Reading a nanobody interface through its substitutions

The target is a predicted transcriptional regulator from Methylacidiphilum, or possibly one domain of it. The site is mostly helical and mixes hydrophobic side chains with charged and polar ones. The binder is a nanobody, whose three variable loops are called CDR1, CDR2 and CDR3.

Target sequence: MNNKRPKRVVVIPTRNSEAARLVENIFKCKWTVSVLDLICQNICRPGQMKKSIPGITTKVLNDLLKKLCEWRIVERTVYPTLPPKVEYKLTSFGQKFMKVLKSVEELQKEIEFNKSYANTAESETEICSFRNGCS

Starting nanobody: EVQLVESGGGLVQPGGSLTLSCAASGSTIIFNFMAWYRQAPGKKRELVAGILSSGSSYYMDSVKGRFTISRDNAKNSVYLQMNSLRAEDTAVYYCAAFLSLLSPGEYWGQGTLVTVSS

Backbone model:
């Protein structure tokens, strides 16, 4: 007679993970990790970054760098030379964030090389097609 | 311009060994992931082995214990030591380098032929 049903507990929505939202925002643009990796390796000028990332446009790169500065992951410095020189460097917070991204890359390695990945209907298929020798 | 140049392919008897090498030139960028793929006639290109800049590596099942991938970050190079070669290892082997597995931006070599036959 006991009608035992599992209760659905609504776990508290009052806690908001700022770090989780930042990770979500980082992955909205497919170019973010490549740009951060270049900055981490002291490729600090936008022109050098653009040359190093096939397919990124100047507009996309500049919009991304602006967001990364707003999120305090990178800092922008303008040198008043002729012509003016703009450089981007990781902040101390940005360096901590890169450790998180490295861990996600380990997961991506597992996903890419596990046959269960092939069952994903909506995936980063464009990345996979580039890996299959286009270009 | 980044270019990947493979070397070390050739003809070898079953049970033999070869070492493939791939160097990335035209840049000092360290690629987070470097890999060897292969493609036999009439088959799809497949990942043979891959290695992150950390040294973390992956091997397809059929080559585990026989093949060893390694890299030299200072030389921007990746190597594939192939031992106990079998006829089914015959393929064109391609080097690939990825800025990151999380973003677009990869380069491919032209390939080097490995033939295993008596």
């Amino acid at each position: 007679m006991n009608n035992k049903r599992p209760k659905r507990v609504v776990v508290i929505p009052t806690r908001n993970s700022e770090a989780a939202r930042l990770v979500e925002n980082i992955f909205k643009c497919k170019w973010t990790v490549s740009v951060l990796d270049l900055i981490c390796q002291n490729i600090c000028r936008p022109g050098q970054m653009k040359k190093s990332i096939p397919g990124i446009t100047t507009k996309v790169l500049n919009d991304l760098l602006k967001k990364l500065c707003e999120w305090r992951i990178v800092e922008r410095t303008v040198y008043p030379t002729l012509p003016p020189k703009v450089e981007y460097k990781l902040t101390s917070f940005g360096q901590k964030f890169m450790k998180v991204l490295k861990s996600v890359e380990e997961l991506q390695k597992e996903i890419e090389f596990n046959k269960s990945y092939a069952n994903t209907a909506e995936s980063e298929t464009e990345i996979c097609s580039f890996r299959n020798g286009c270009s | 311009e980044v270019q990947l140049v493979e070397s070390g392919g050739g003809l070898v008897q079953p049970g033999g060994s070869l070492t493939l090498s791939c160097a990335a030139s035209g840049s000092t960028i360290i690629f987070n992931f470097m890999a060897w793929y292969r493609q036999a006639p009439g088959k799809k290109r497949e990942l043979v082995a891959g290695i992150l800049s950390s040294g973390s590596s992956y091997y397809m099942d059929s080559v585990k214990g026989r093949f060893t991938i390694s890299r030299d970050n200072a030389k921007n190079s990746v190597y594939l030591q192939m031992n106990s070669l079998r006829a089914e290892d015959t393929a064109v082997y391609y080097c690939a380098a990825f800025l990151s597995l999380l973003s677009p931006g990869e380069y491919w070599g032209q390939g080097t032929l490995v033939t295993v036959s008596s």

All structures and binding changes here come from computation, and none is an experimental observation. Residues are numbered sequentially along each chain, without an antibody numbering scheme. Each mutant is made from the best design so far, the incumbent, and compared with it.

1. Would p.Ser103Tyr, in CDR3, outcompete the starting design for the target? Result: No, it is predicted to lose. The binder's Ser103 hydrogen-bonds to the backbone of target Lys30, Val33 and Ser34. The mutant cannot be placed reliably on the target, but a pocket that holds serine so close to the backbone probably lacks room for a ring.

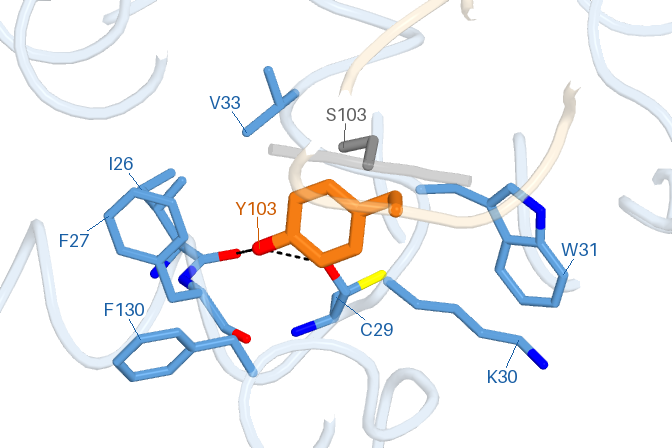
Close-up of p.Ser103Tyr, with the old side chain gray, the new one orange, and target residues including Lys30, Trp31 and Val33 blue. Dashes in these pictures mark polar contacts in a single prediction; some don't hold up in repeat predictions, and the text doesn't count them.

2. Is p.Leu52Lys, in CDR2, good or bad news for binding? Result: Bad news, as predicted binding suffers. The leucine rests against target Glu105, Glu106 and Lys109, and the mutant yields no dependable bound structure. Charged residues also have hydrocarbon stems, which leucine may cover better than lysine does.

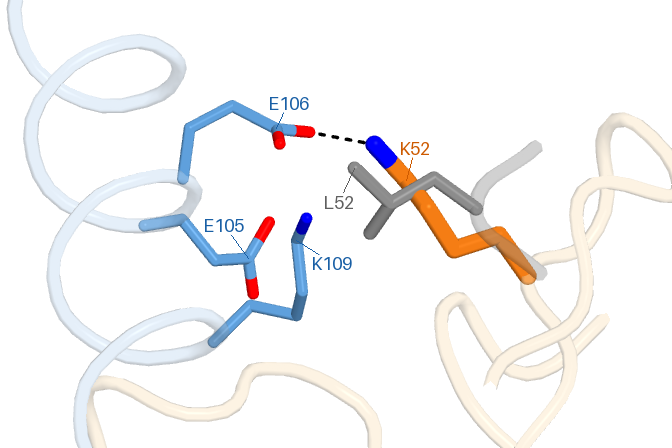
The p.Leu52Lys substitution beside target Glu105, Glu106 and Lys109.

3. Is a mutant combining p.Phe33His in CDR1, p.Tyr58Phe in CDR2 and p.Ser100Asp in CDR3 a stronger or weaker binder than the incumbent? Result: Weaker, by prediction. In the incumbent, Phe33 and Tyr58 lie against target Phe113, Tyr58 also hydrogen-bonds to that residue's backbone, and Ser100 bonds to target Glu105. The mutant's placement is uncertain. Aspartate might repel the glutamate, but no single substitution can be blamed.

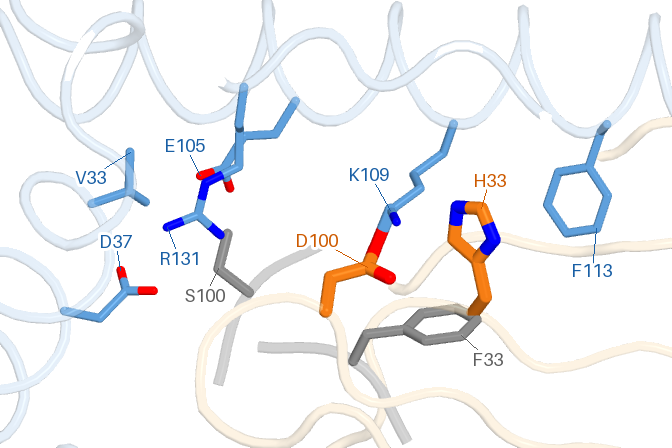
The p.Ser100Asp and p.Phe33His substitutions, with target residues including Asp37, Glu105 and Phe113.

4. What would you expect from p.Ser56Gln in CDR2? Result: Expect roughly unchanged binding. The serine hydrogen-bonds to target Glu106 and Lys109, while glutamine finds no lasting partner. Elsewhere, binder Leu99 gains packing against target Ser34 and Leu38, while hydrogen bonds to target Asp37 and Phe113 and packing against Gln108 disappear. The serine's bonds seem dispensable here, but with no advantage to the mutant, the incumbent stays.

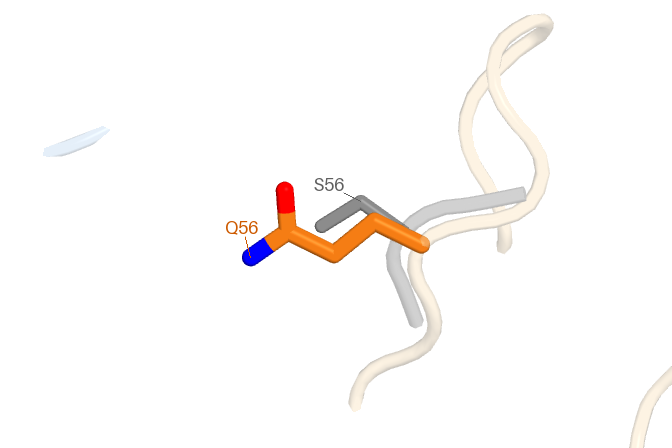
The p.Ser56Gln substitution, with the old binder laid onto the new pose and no target residue near enough to draw.

5. Will p.Ser103Thr, in CDR3, let the binder engage the target more strongly? Result: No, less strongly in the model. Threonine retains a hydroxyl that could, like serine's, reach the target backbone around Lys30, Val33 and Ser34, yet no trustworthy pose emerges. Taken with the tyrosine mutant, this suggests that even an extra methyl group crowds the position.

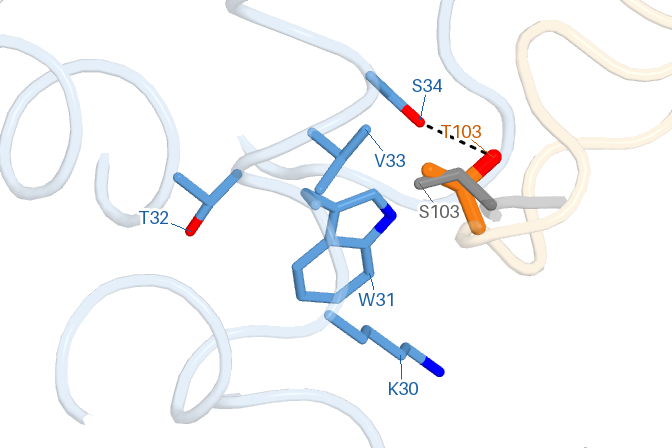
The p.Ser103Thr substitution beside target Lys30 through Ser34.

6. True or false: p.Ser57Gly, in CDR2, would outperform the incumbent? Result: False, the two are predicted to tie. Serine only grazes target Lys109 and glycine makes no persistent contact, so this side chain probably contributes little.

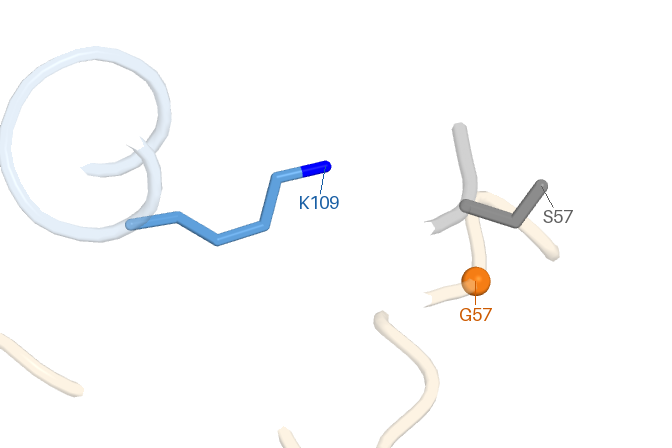
The p.Ser57Gly substitution near target Lys109.

7. Would p.Ile30Asn, in CDR1, outcompete the incumbent? Result: No, it is expected to lose. Binder Ile30 hydrogen-bonds to target Gln41 through its backbone, which asparagine could also do. The mutant has no reliable placement, and the contacts do not explain the loss.

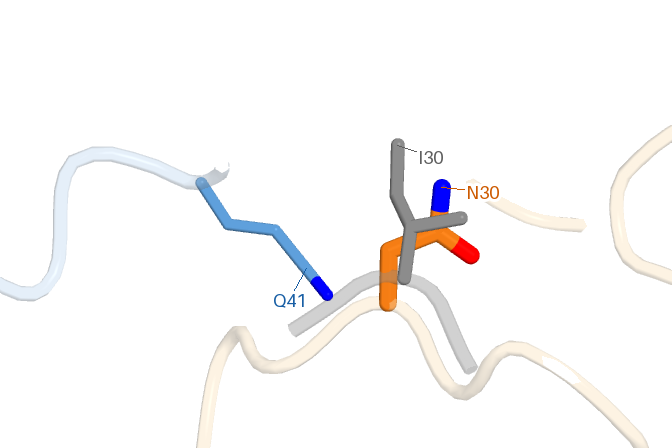
The p.Ile30Asn substitution near target Gln41.

8. Is p.Gly105Trp, in CDR3, good or bad news for binding? Result: It is neutral news, according to the prediction. Glycine scarcely reaches target Pro54, whereas tryptophan lies against target Trp31, Ile53 and Pro54. The binder shifts, gaining packing through its Leu99 and Leu102 but losing hydrogen bonds from its Tyr58 and Ser103 to the target backbone. Gains and losses may cancel, and the starting design remains the incumbent.

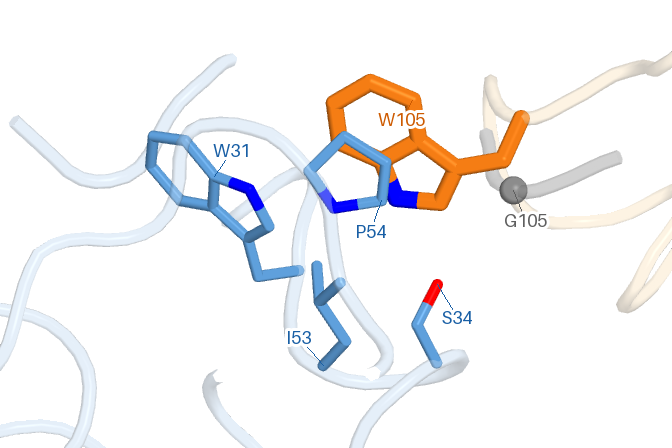
The p.Gly105Trp substitution with target Trp31, Ser34, Ile53 and Pro54.

9. Is the CDR2 mutant p.Tyr58Val a stronger or weaker binder than the incumbent? Result: Stronger, by prediction, and it becomes the incumbent. Tyrosine leans on target Phe113 and hydrogen-bonds to its backbone. Valine gives up that bond and sits against target Lys109 and Phe113, while binder Pro104 loses its packing with target Trp31. A smaller side chain may fit more comfortably here, outweighing the lost bond.

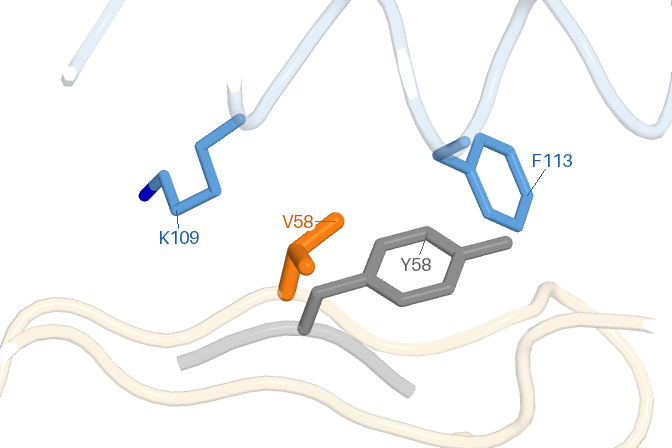
The p.Tyr58Val substitution beside target Lys109 and Phe113.

10. What would you expect from p.Val58Gly at the same position? Result: Expect much stronger binding, and Gly58 is carried forward. Glycine only brushes target Lys109 and Phe113, where valine packs. Binder Leu99 gains contact with target Ile53, and binder Phe33 loses contact with target Lys109. These contacts alone do not explain so large a gain. The trend from tyrosine to valine to glycine suggests that bulk here hinders the binder from settling against the helix.

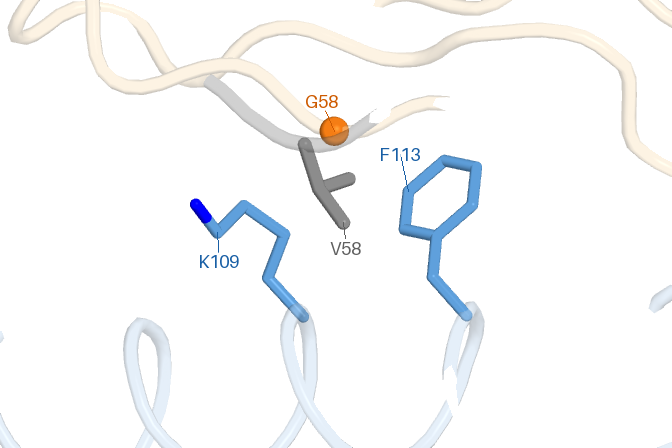
The p.Val58Gly substitution beside target Lys109 and Phe113.

11. Will p.Ser57Gln and p.Tyr59Trp in CDR2, together with p.Gly105Ile in CDR3, let the binder engage more strongly? Result: Yes, more strongly in the model, and all three are kept. Before and after, binder residue 57 bonds through its backbone to target Lys109, and residue 59 just reaches target Phe113. Ile105 extends glycine's faint contact with target Pro54 to Trp31, Ser34 and Ile53. Among other changes, binder Leu99 trades target Ile53 for Leu38, and binder Ser103 gains a hydrogen bond to target Ser34 while losing one to Lys30. This mutant alone cannot assign the credit.

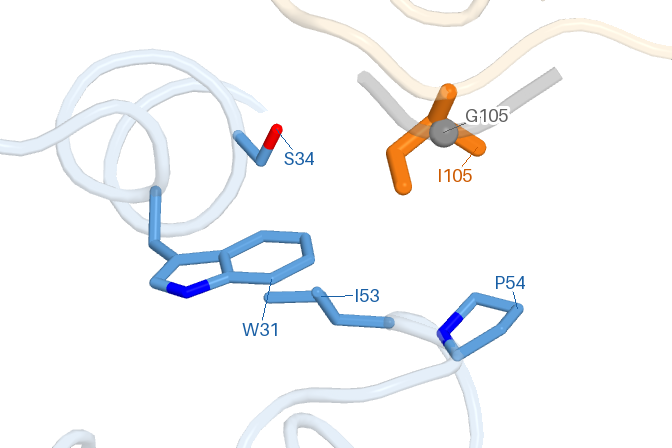
The p.Gly105Ile substitution with target Trp31, Ser34, Ile53 and Pro54.

12. True or false: combining p.Leu99Asn, p.Ser100Met and p.Pro104Gly in CDR3 would outperform the incumbent? Result: False, it is predicted to underperform by a wide margin. In the incumbent, Leu99 covers target Ser34 and Leu38, Ser100 bonds to target Glu105, and Pro104 rests on target Lys30 and Trp31. The mutant finds no convincing pose. Losing a hydrophobic side chain, a hydroxyl and proline's rigidity together plausibly disrupts the loop, though their separate costs are unknown.

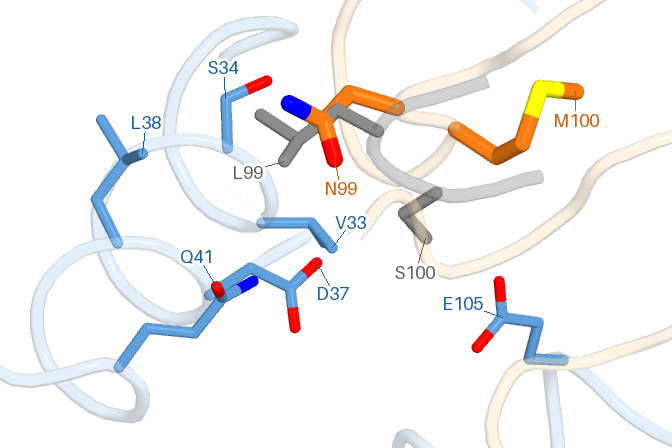
The p.Ser100Met and p.Leu99Asn substitutions laid onto the earlier design's pose, with target residues including Ser34, Leu38 and Glu105.

13. Would p.Trp59Tyr, in CDR2, outcompete the incumbent? Result: Plausibly not, as they are predicted to be evenly matched, and Trp59 stays. Either ring only skims target Phe113. This reversal suggests that the gain in mutant 11 comes from Gln57, Ile105 or both.

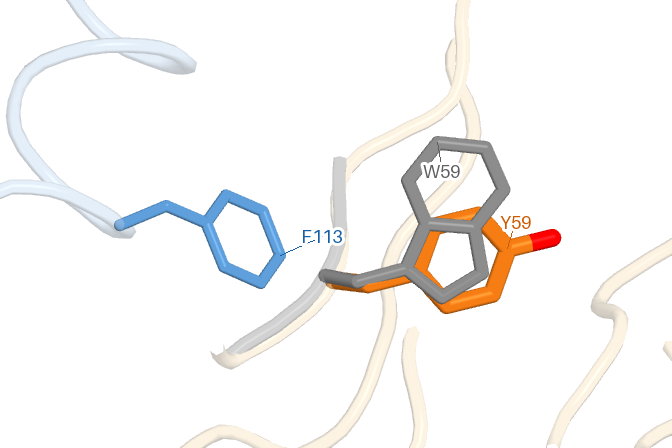
The p.Trp59Tyr substitution near target Phe113.

14. Is p.Leu101Tyr, in CDR3, good or bad news for binding? Result: Bad news, as predicted binding drops sharply. Like leucine, tyrosine bonds through its backbone to target Glu105 and lies along Glu105, Gln108, Lys109 and Glu112. It also adds packing and a backbone hydrogen bond with target Arg131. However, binder Leu47, Ser103 and Pro104 lose their packing against target Glu112, Ser34 and Trp31, respectively. The larger ring may gain local contacts at the expense of the overall fit.

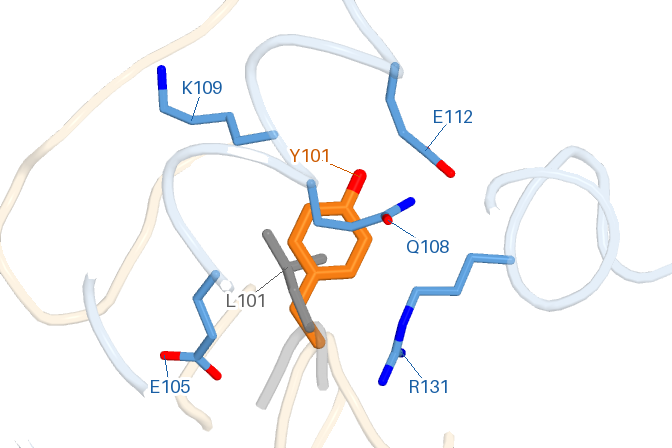
The p.Leu101Tyr substitution with target Glu105, Gln108, Lys109, Glu112 and Arg131.

15. Is the CDR3 mutant p.Ser100Thr a stronger or weaker binder than the incumbent? Result: Neither, it is computed to be about on par, so serine stays. Threonine preserves the hydrogen bond to target Glu105 and adds contact with target Val33, while binder Ser103 and Pro104 lose some packing. This position seems to accept the methyl group that position 103 does not.

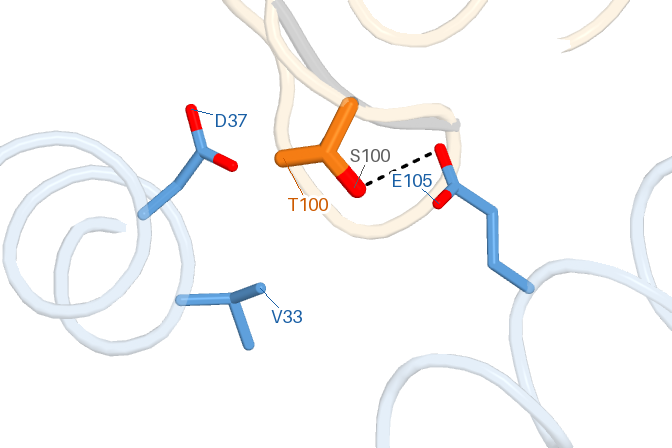
The p.Ser100Thr substitution with target Val33, Asp37 and Glu105.

16. What would you expect from p.Leu101Gly in CDR3? Result: Expect weaker binding. The backbone bond to target Glu105 survives, but leucine's packing along that helix is gone. Binder Ser100 also switches its hydrogen bond from target Glu105 to Asp37. Since tyrosine loses too, the position appears to suit a medium-sized hydrophobic side chain.

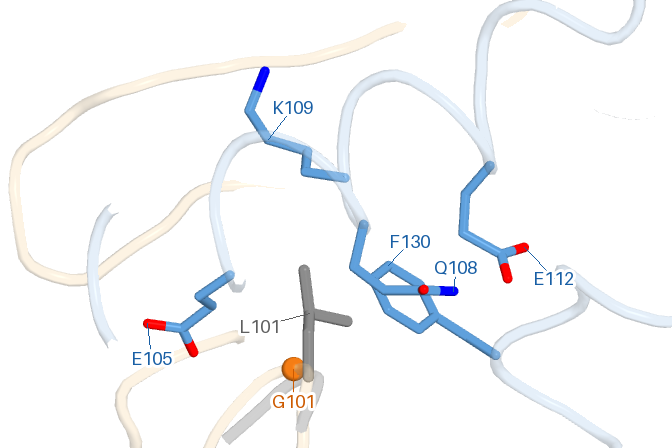
The p.Leu101Gly substitution with target residues including Glu105, Gln108, Lys109 and Glu112.

17. Will p.Ser56Tyr, in CDR2, let the binder engage the target more strongly? Result: No, far less strongly in the model. Serine's hydrogen bonds to target Glu106 and Lys109 give way to packing against Lys109, although binder Asn32 gains a bond to target Glu105. Glutamine loses the same serine bonds without a clear penalty in the starting design, so the rigid ring's bulk may be the problem. The intervening substitutions at binder positions 57 to 59 could also matter.

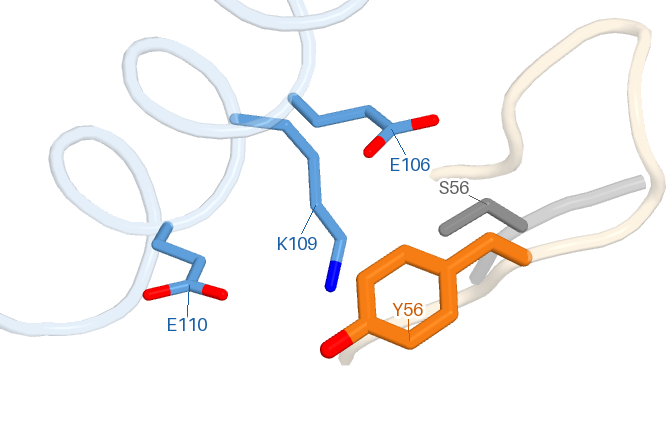
The p.Ser56Tyr substitution with target Glu106, Lys109 and Glu110.

The best design overall is mutant 11, which is predicted to bind far better than the start. It differs from the start by p.Ser57Gln, p.Tyr58Gly, p.Tyr59Trp and p.Gly105Ile, and its interface is modelled with confidence.

Final nanobody: EVQLVESGGGLVQPGGSLTLSCAASGSTIIFNFMAWYRQAPGKKRELVAGILSSGSQGWMDSVKGRFTISRDNAKNSVYLQMNSLRAEDTAVYYCAAFLSLLSPIEYWGQGTLVTVSS

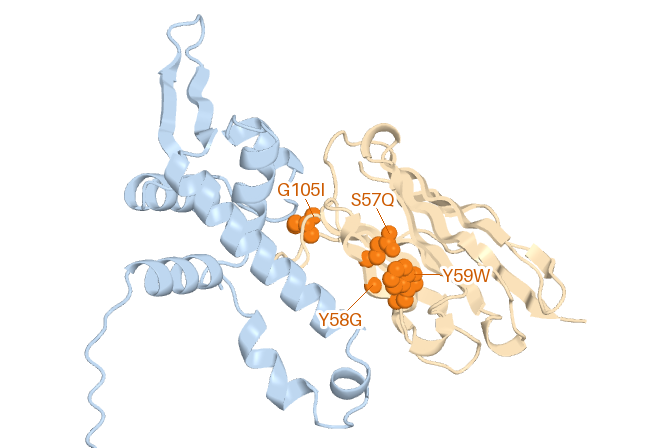
The final complex, with the target pale blue, the binder pale orange, and side chains that differ from the start as orange spheres.

What does this target want from a binder? The predictions favor a closely fitted CDR3 that mixes hydrophobic residues with small hydroxyl-bearing ones. Binder Leu101 lies along the helix from target Glu105 to Glu112, and binder Leu102 sits among target Phe27, Val33, Leu101 and Val104. Binder Leu99 and Pro104 cover target Leu38 and Trp31, respectively. Serine or threonine at binder position 100 bonds to target Glu105, while position 103 favors serine beside target Ser34.

In the other loops, the predictions favor keeping the binder's Ile30, Leu52 and small polar Ser56, and above all having glycine at position 58, opposite target Lys109 and Phe113. Binder Gln57 and Ile105 are favored together, with their shares unresolved, and either tyrosine or tryptophan serves at 59. The predictions argue against tyrosine at binder positions 56 and 101, stripping the side chain from 101, enlarging 103, and putting asparagine at 30 or lysine at 52. At this site, they reward a side chain of fitting size more reliably than one that simply adds contacts.